The starting design was a helical minibinder of 76 residues, set against its target, a four helix bundle protein. Binding was never measured, and all the structures and outcomes described here were computed predictions.

Target sequence: MHKFKELEIWKKSRLYCSKIYSETAIFPLEEKFGLTNQLRRASVSIASNIAEGSSRSSNKDFSRFLEIAIGSAYEVETQLLISNDLGFLNEDKVVELTNELNEIIKMISRFRSTLKLNDV

Starting binder sequence: SAREELREILERLLREYLRGVRSLDELREGSDRAASEAAREFKRRHGGRFTIEDAAILMNFYSVALDELIEEFRRR

A model of the two together, with the target as the first chain:
Amino acid sequence: MHKFKELEIWKKSRLYCSKIYSETAIFPLEEKFGLTNQLRRASVSIASNIAEGSSRSSNKDFSRFLEIAIGSAYEVETQLLISNDLGFLNEDKVVELTNELNEIIKMISRFRSTLKLNDV
Amino acid sequence: SAREELREILERLLREYLRGVRSLDELREGSDRAASEAAREFKRRHGGRFTIEDAAILMNFYSVALDELIEEFRRR
Repeated sequence: MHKFKELEIWKKSRLYCSKIYSETAIFPLEEKFGLTNQLRRASVSIASNIAEGSSRSSNKDFSRFLEIAIGSAYEVETQLLISNDLGFLNEDKVVELTNELNEIIKMISRFRSTLKLNDV
Repeated sequence: SAREELREILERLLREYLRGVRSLDELREGSDRAASEAAREFKRRHGGRFTIEDAAILMNFYSVALDELIEEFRRR
């Protein structure tokens, strides 16, 4: 059984969710059930899938959940770019958020790579 | 302990792979290679065994080390 709260990939993903909530708080009210909701759900999914995967008994299952987390991260990146296109986020903020997100993706990907060494 | 051994291996390989690094891209690539080789070396030392716990320990050390290395590089 893994203590997911001690995983750096989980900690960074959790903190990132807080940033997404803060940055989307200023989105137009019309987006409450649009991009605001979508960004928040996708960002939470990153951390949630890391936590879910850590509860699994096999490297294969954990790796599969980390793959899902990466997919959610790409969803966030896409939605951040769309938010910039629509004027909800400025260029500097989008660059900051996507750079941090890409670092999280790389860390999750590296974690997945080490799990593949453990085929039993 | 496995924790101490993983930290030692990673730190040594980081020193080796990051020698002469001149860019942030090279730092990231070298660090990734060091982490991959640390896992392989640990696995070789332990009869091919590398558990989920071993992976978690290694990646937590790697995450902290990489953050510090990037911060140090950006101050130059």

From the binder's helix 2, Arg28 and Asp32 formed salt bridges with target Glu103 and Arg110, respectively. From helix 3, Ile52 lay against target His2, Ser58, Asn59 and Phe62, Met59 reached the surface around target Phe111, and Asp67 paired with target Lys12. Each variant was compared with the parent sequence, meaning the best design up to that point.

Ala39Leu changed a helix 2 alanine that only grazed target Thr114 and Leu117. With leucine in place, predicted binding fell. The binder could not be placed with confidence, perhaps because the larger side chain lacked room.

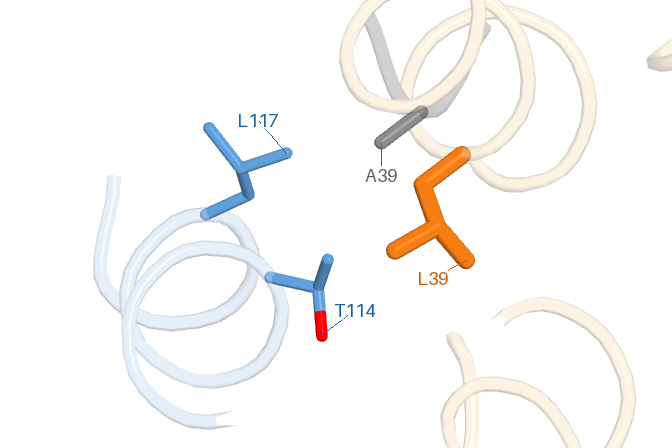
Ala39Leu, with the old side chain in gray, the new one in orange, and target Thr114 and Leu117 in blue. These views use one predicted model apiece and draw its polar contacts as dashes; the description keeps to bonds found in a majority of the models.

Leu58Tyr replaced a helix 3 leucine in marginal contact with target Thr114. After this mutation, the computed affinity was lower. No reliable complex emerged, and the bulky ring may have disturbed the binder's own packing.

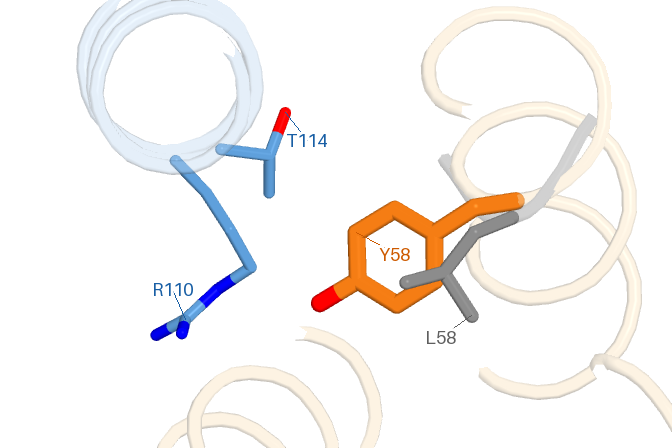
Leu58Tyr beside target Arg110 and Thr114.

Asn60Leu altered a helix 3 residue that rested on target Glu8 and hydrogen-bonded to the backbone of Glu6 and Glu8. When leucine went in, predicted affinity dropped. The binding arrangement became uncertain, plausibly because a hydrocarbon side chain cannot supply those hydrogen bonds.

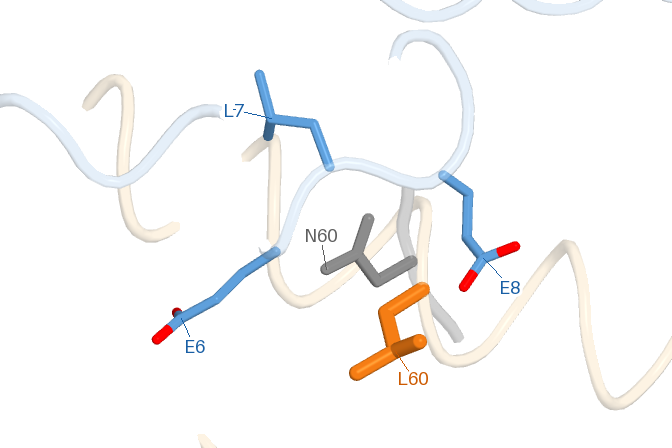
Asn60Leu with target Glu6, Leu7 and Glu8.

Leu58Lys returned to the leucine that brushed target Thr114. The mutant showed diminished binding in the prediction, and no dependable placement. Taken with the tyrosine result, this suggested that leucine helped support the binder's fold.

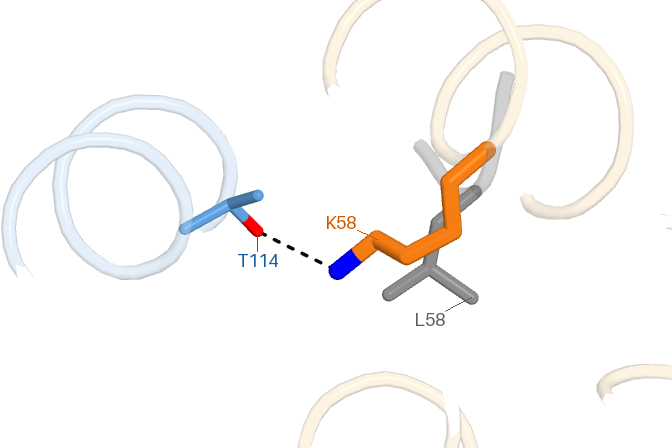
Leu58Lys near target Thr114.

Lys43Ala shortened a helix 2 lysine that lay against target Leu117 and hydrogen-bonded to its backbone. With alanine in place, modelled binding stayed about level, and the mutation was not kept. Alanine scarcely reached Leu117, but binder Ala39, Phe50 and Ala55 gained contacts while Ile52, Met59 and Tyr62 lost some. The gains and losses may have cancelled.

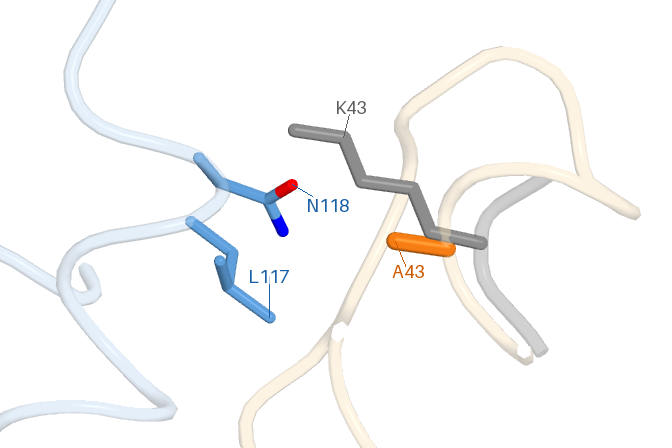
Lys43Ala with target Leu117 and Asn118.

Met59Ile changed the helix 3 residue nestled against target Arg110, Phe111 and Thr114. Afterward, the expected affinity was lower. The complex was poorly defined, suggesting that a shorter, branched side chain could not follow this surface as flexible methionine did.

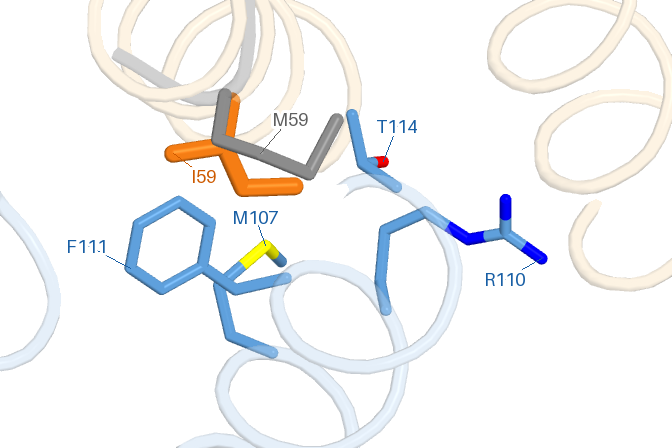
Met59Ile among target Met107, Arg110, Phe111 and Thr114.

Asp32Tyr replaced the helix 2 aspartate that sat against target Arg110 in a salt bridge. When tyrosine was introduced, computed affinity fell. No trustworthy placement remained, probably because the ring added bulk without complementing the arginine's positive charge.

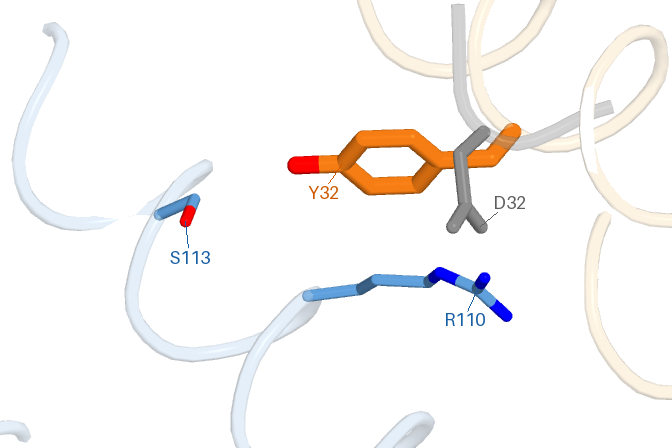
Asp32Tyr beside target Arg110 and Ser113.

Tyr62Lys exchanged a helix 3 tyrosine that leaned on target Arg110. This mutant had diminished predicted binding, and its position on the target was unsettled. Lysine likely traded a useful aromatic surface for repulsion from the arginine.

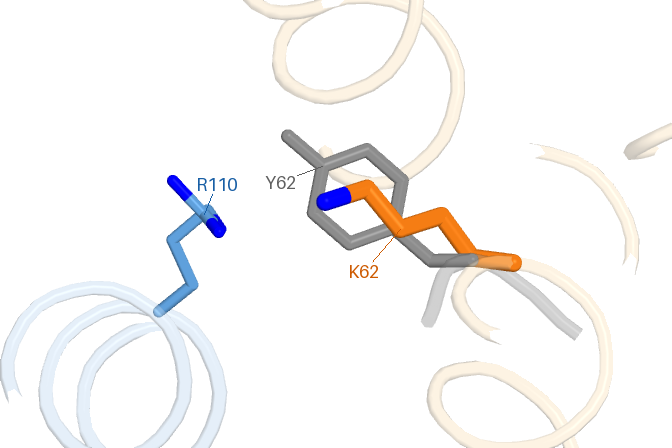
Tyr62Lys with target Arg110.

Ser63Leu enlarged a helix 3 serine that rested against target Glu8. With leucine there, modelled binding declined. There was no convincing complex to inspect, but a large nonpolar group may have crowded this charged patch.

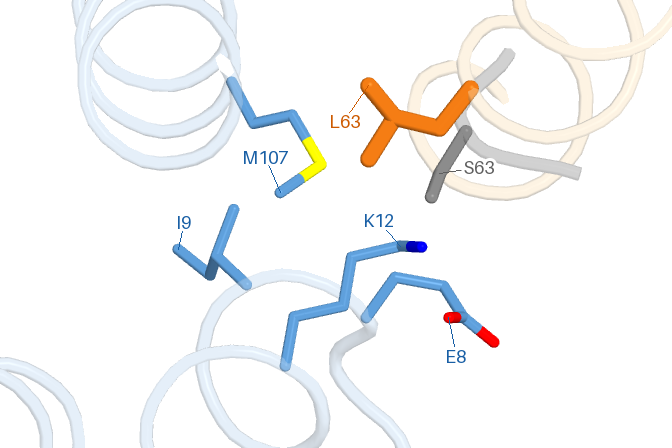
Ser63Leu among target Glu8, Ile9, Lys12 and Met107.

Phe50Thr changed a residue in the loop between helices 2 and 3, which contacted target Thr114 and made a backbone hydrogen bond to Asn118. After the mutation, predicted affinity was lower, so the starting design remained the parent sequence. The binder's placement was doubtful, possibly because small, polar threonine gave the loop too little hydrophobic support.

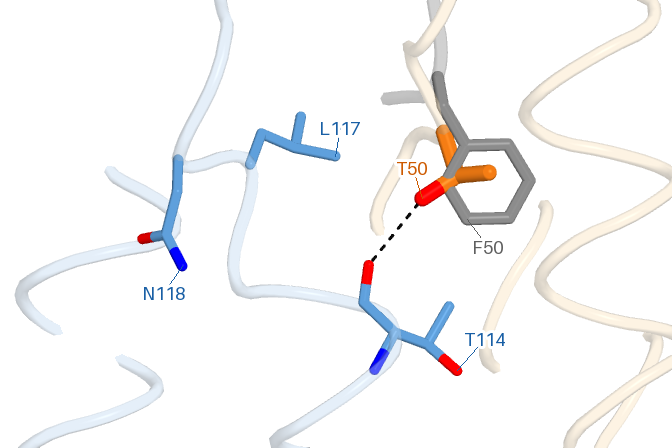
Phe50Thr with target Thr114, Leu117 and Asn118.

Lys43Gln revisited the lysine that touched target Leu117 and bonded to its backbone. When glutamine went in, predicted affinity rose, and this variant became the parent sequence. Glutamine kept both interactions and added a hydrogen bond to target Asn118. Binder Phe50 also met target Leu117, while Met59 exchanged target Thr114 for Met107. A neutral side chain that still reached Leu117 seemed to suit the site.

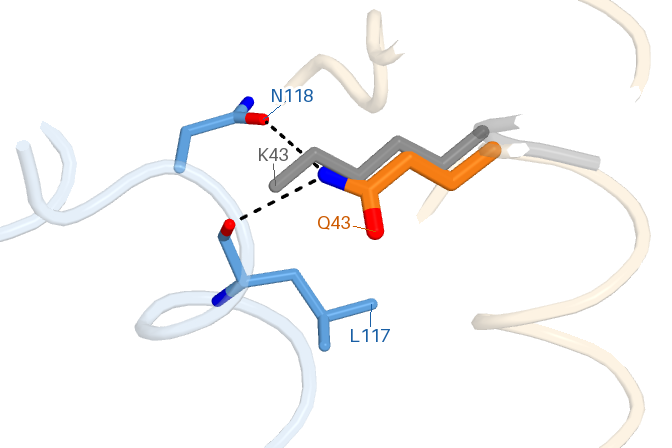
Lys43Gln beside target Leu117 and Asn118.

Val64Ile+Leu66Tyr altered helix 3, where the valine lay on target Glu8 and the leucine skimmed target Met107. The double mutant showed enhanced computed binding, and both mutations were carried forward. Ile64 stayed on Glu8, while Tyr66 settled against target Glu103 and Met107 and hydrogen-bonded to Glu103. The tyrosine's reach and hydroxyl offered one explanation, but neither mutation was tried alone, so the credit could not be assigned.

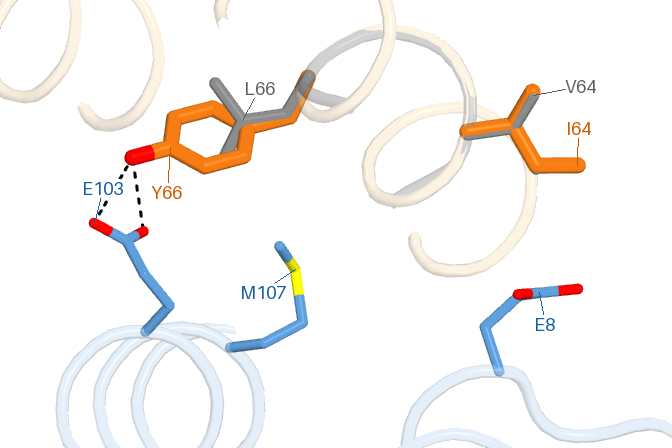
Val64Ile+Leu66Tyr with target Glu8, Glu103 and Met107.

Gln43Val replaced the glutamine that contacted target Leu117 and hydrogen-bonded to its backbone and to Asn118. With valine in place, predicted binding rose, giving a new parent sequence. Valine lost the hydrogen bonds but still packed against Leu117, which gained contact with binder Arg40 and lost it with Phe50. Those bonds therefore appeared dispensable. The position seemed to reward uncharged packing, for which alanine had probably been too short.

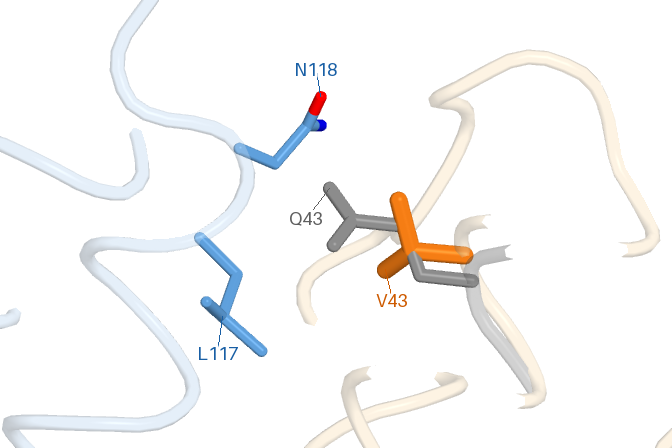
Gln43Val near target Leu117 and Asn118.

Ala39Gly removed the methyl group that grazed target Thr114 and Leu117. After this mutation, the modelled affinity was higher, and glycine was kept. It hardly touched Leu117 itself, but binder Phe50 regained target Leu117 and Met59 regained Thr114. Although glycine usually costs helix stability, here it may have let its neighbours approach more closely, which also fitted the result with leucine.

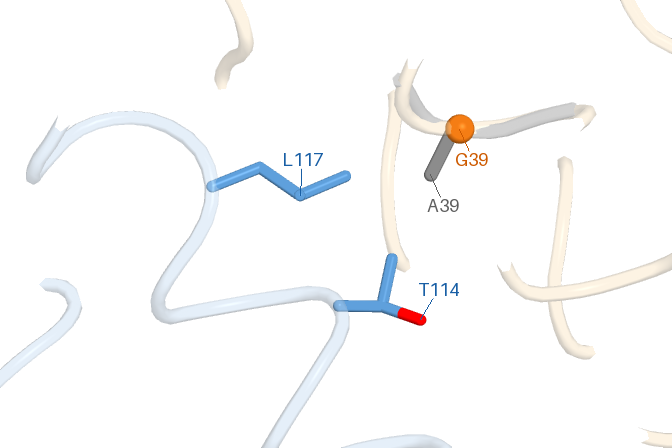
Ala39Gly with target Thr114 and Leu117.

Arg40Glu reversed the charge of a helix 2 residue that by then only brushed target Leu117. When glutamate was introduced, expected affinity fell, so arginine stayed. The faint Leu117 contact persisted, but binder Ser36 lost its hydrogen bond to target Arg110. That loss may have mattered, though the contacts at position 40 itself did not explain the result.

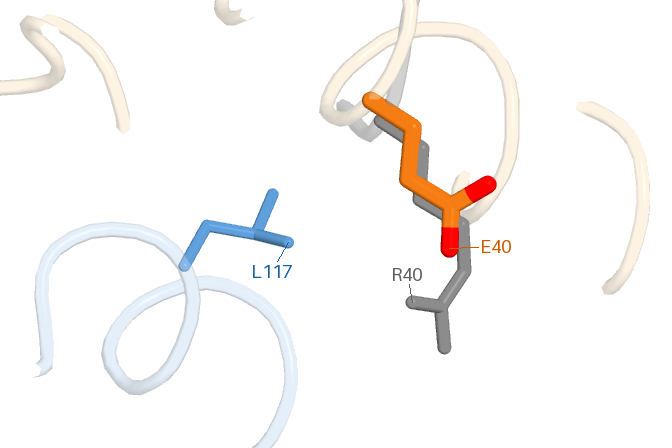
Arg40Glu beside target Leu117.

Ser36Asp changed the helix 2 serine that hydrogen-bonded to target Arg110. Predicted binding was roughly preserved in the mutant, and the parent sequence kept serine. Aspartate lay against Arg110 and formed a salt bridge. Since binder Asp32 already paired with that arginine, another acid perhaps offered no more than the hydrogen bond it replaced.

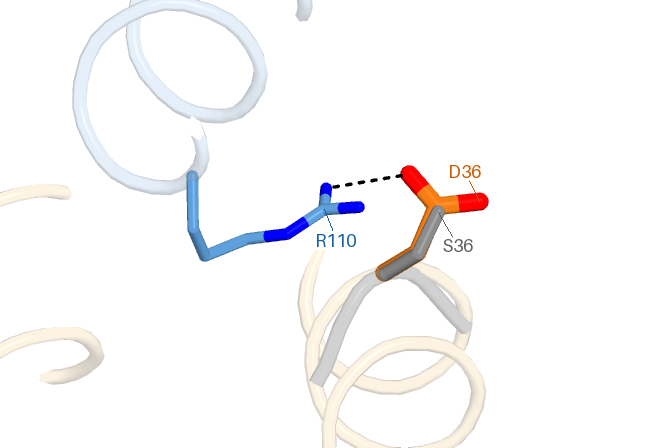
Ser36Asp with target Arg110.

Phe50Ile replaced the loop phenylalanine, which now rested on target Thr114 and Leu117 and retained its backbone hydrogen bond to Asn118. With isoleucine in place, computed binding rose, and the mutation was kept. Ile50 gave up that packing but made backbone hydrogen bonds to target Asn59 and Asn118. Binder Ala56 gained contact with target Phe111, while Ser63 lost contact with target Met107. Isoleucine is branched like threonine but larger and nonpolar, so hydrophobic bulk may have helped seat the loop, although the two were tried in different parent sequences.

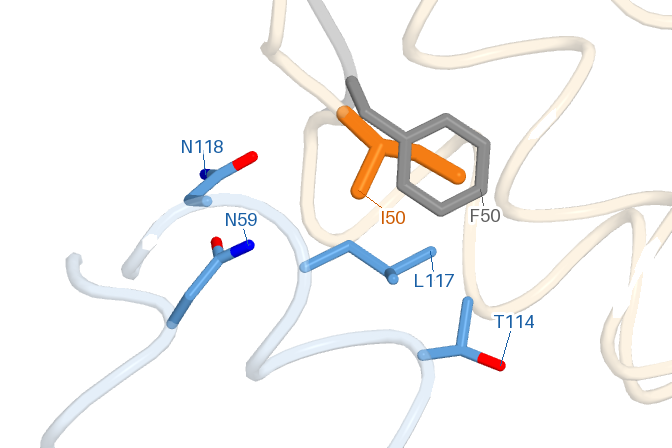
Phe50Ile among target Asn59, Thr114, Leu117 and Asn118.

The best design overall carried Ala39Gly+Lys43Val+Phe50Ile+Val64Ile+Leu66Tyr. It was predicted to bind far better than the starting design, with a confidently modelled interface.

Final binder sequence: SAREELREILERLLREYLRGVRSLDELREGSDRAASEAGREFVRRHGGRITIEDAAILMNFYSIAYDELIEEFRRR

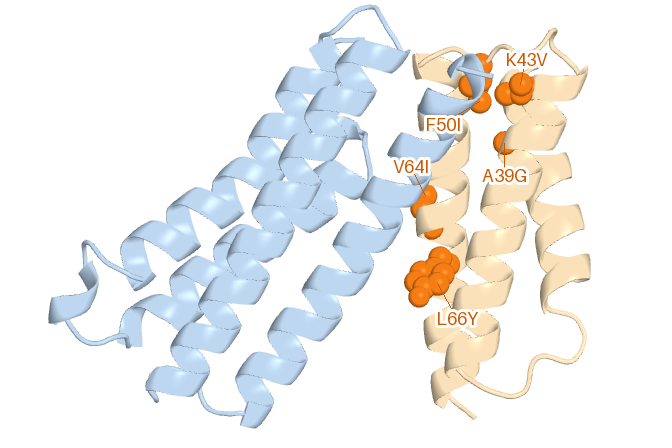
The whole final complex, with the target in pale blue, the binder in pale orange, and side chains that differ from the start as orange spheres.

Overall, the predictions favored a binder that followed the target helix from Glu103 to Asn118. Target Arg110 was best surrounded by an acid at binder position 32, serine or aspartate at 36, flexible methionine at 59 and an aromatic ring at 62. Near target Leu117, the preference was for glycine at binder position 39, compact nonpolar valine at 43, and isoleucine at 50, in a loop that hydrogen-bonded through its backbone. Binder Ile52 covered the patch around target Phe62, though no alternative was tried.

Around target Glu8, the predictions favored a hydrogen-bonding asparagine at binder position 60 and a small serine at 63. Isoleucine at 64 and tyrosine at 66 were favored as a pair, and binder Arg28 and Asp67 supplied salt bridges to target Glu103 and Lys12. The changes to avoid in the binder, by these predictions, were added bulk at 39 or 63, tyrosine or lysine in place of Leu58, branching at 59, threonine at 50, an acid at 40, a positive charge at 62, and loss of the polar pairings at 32 and 60.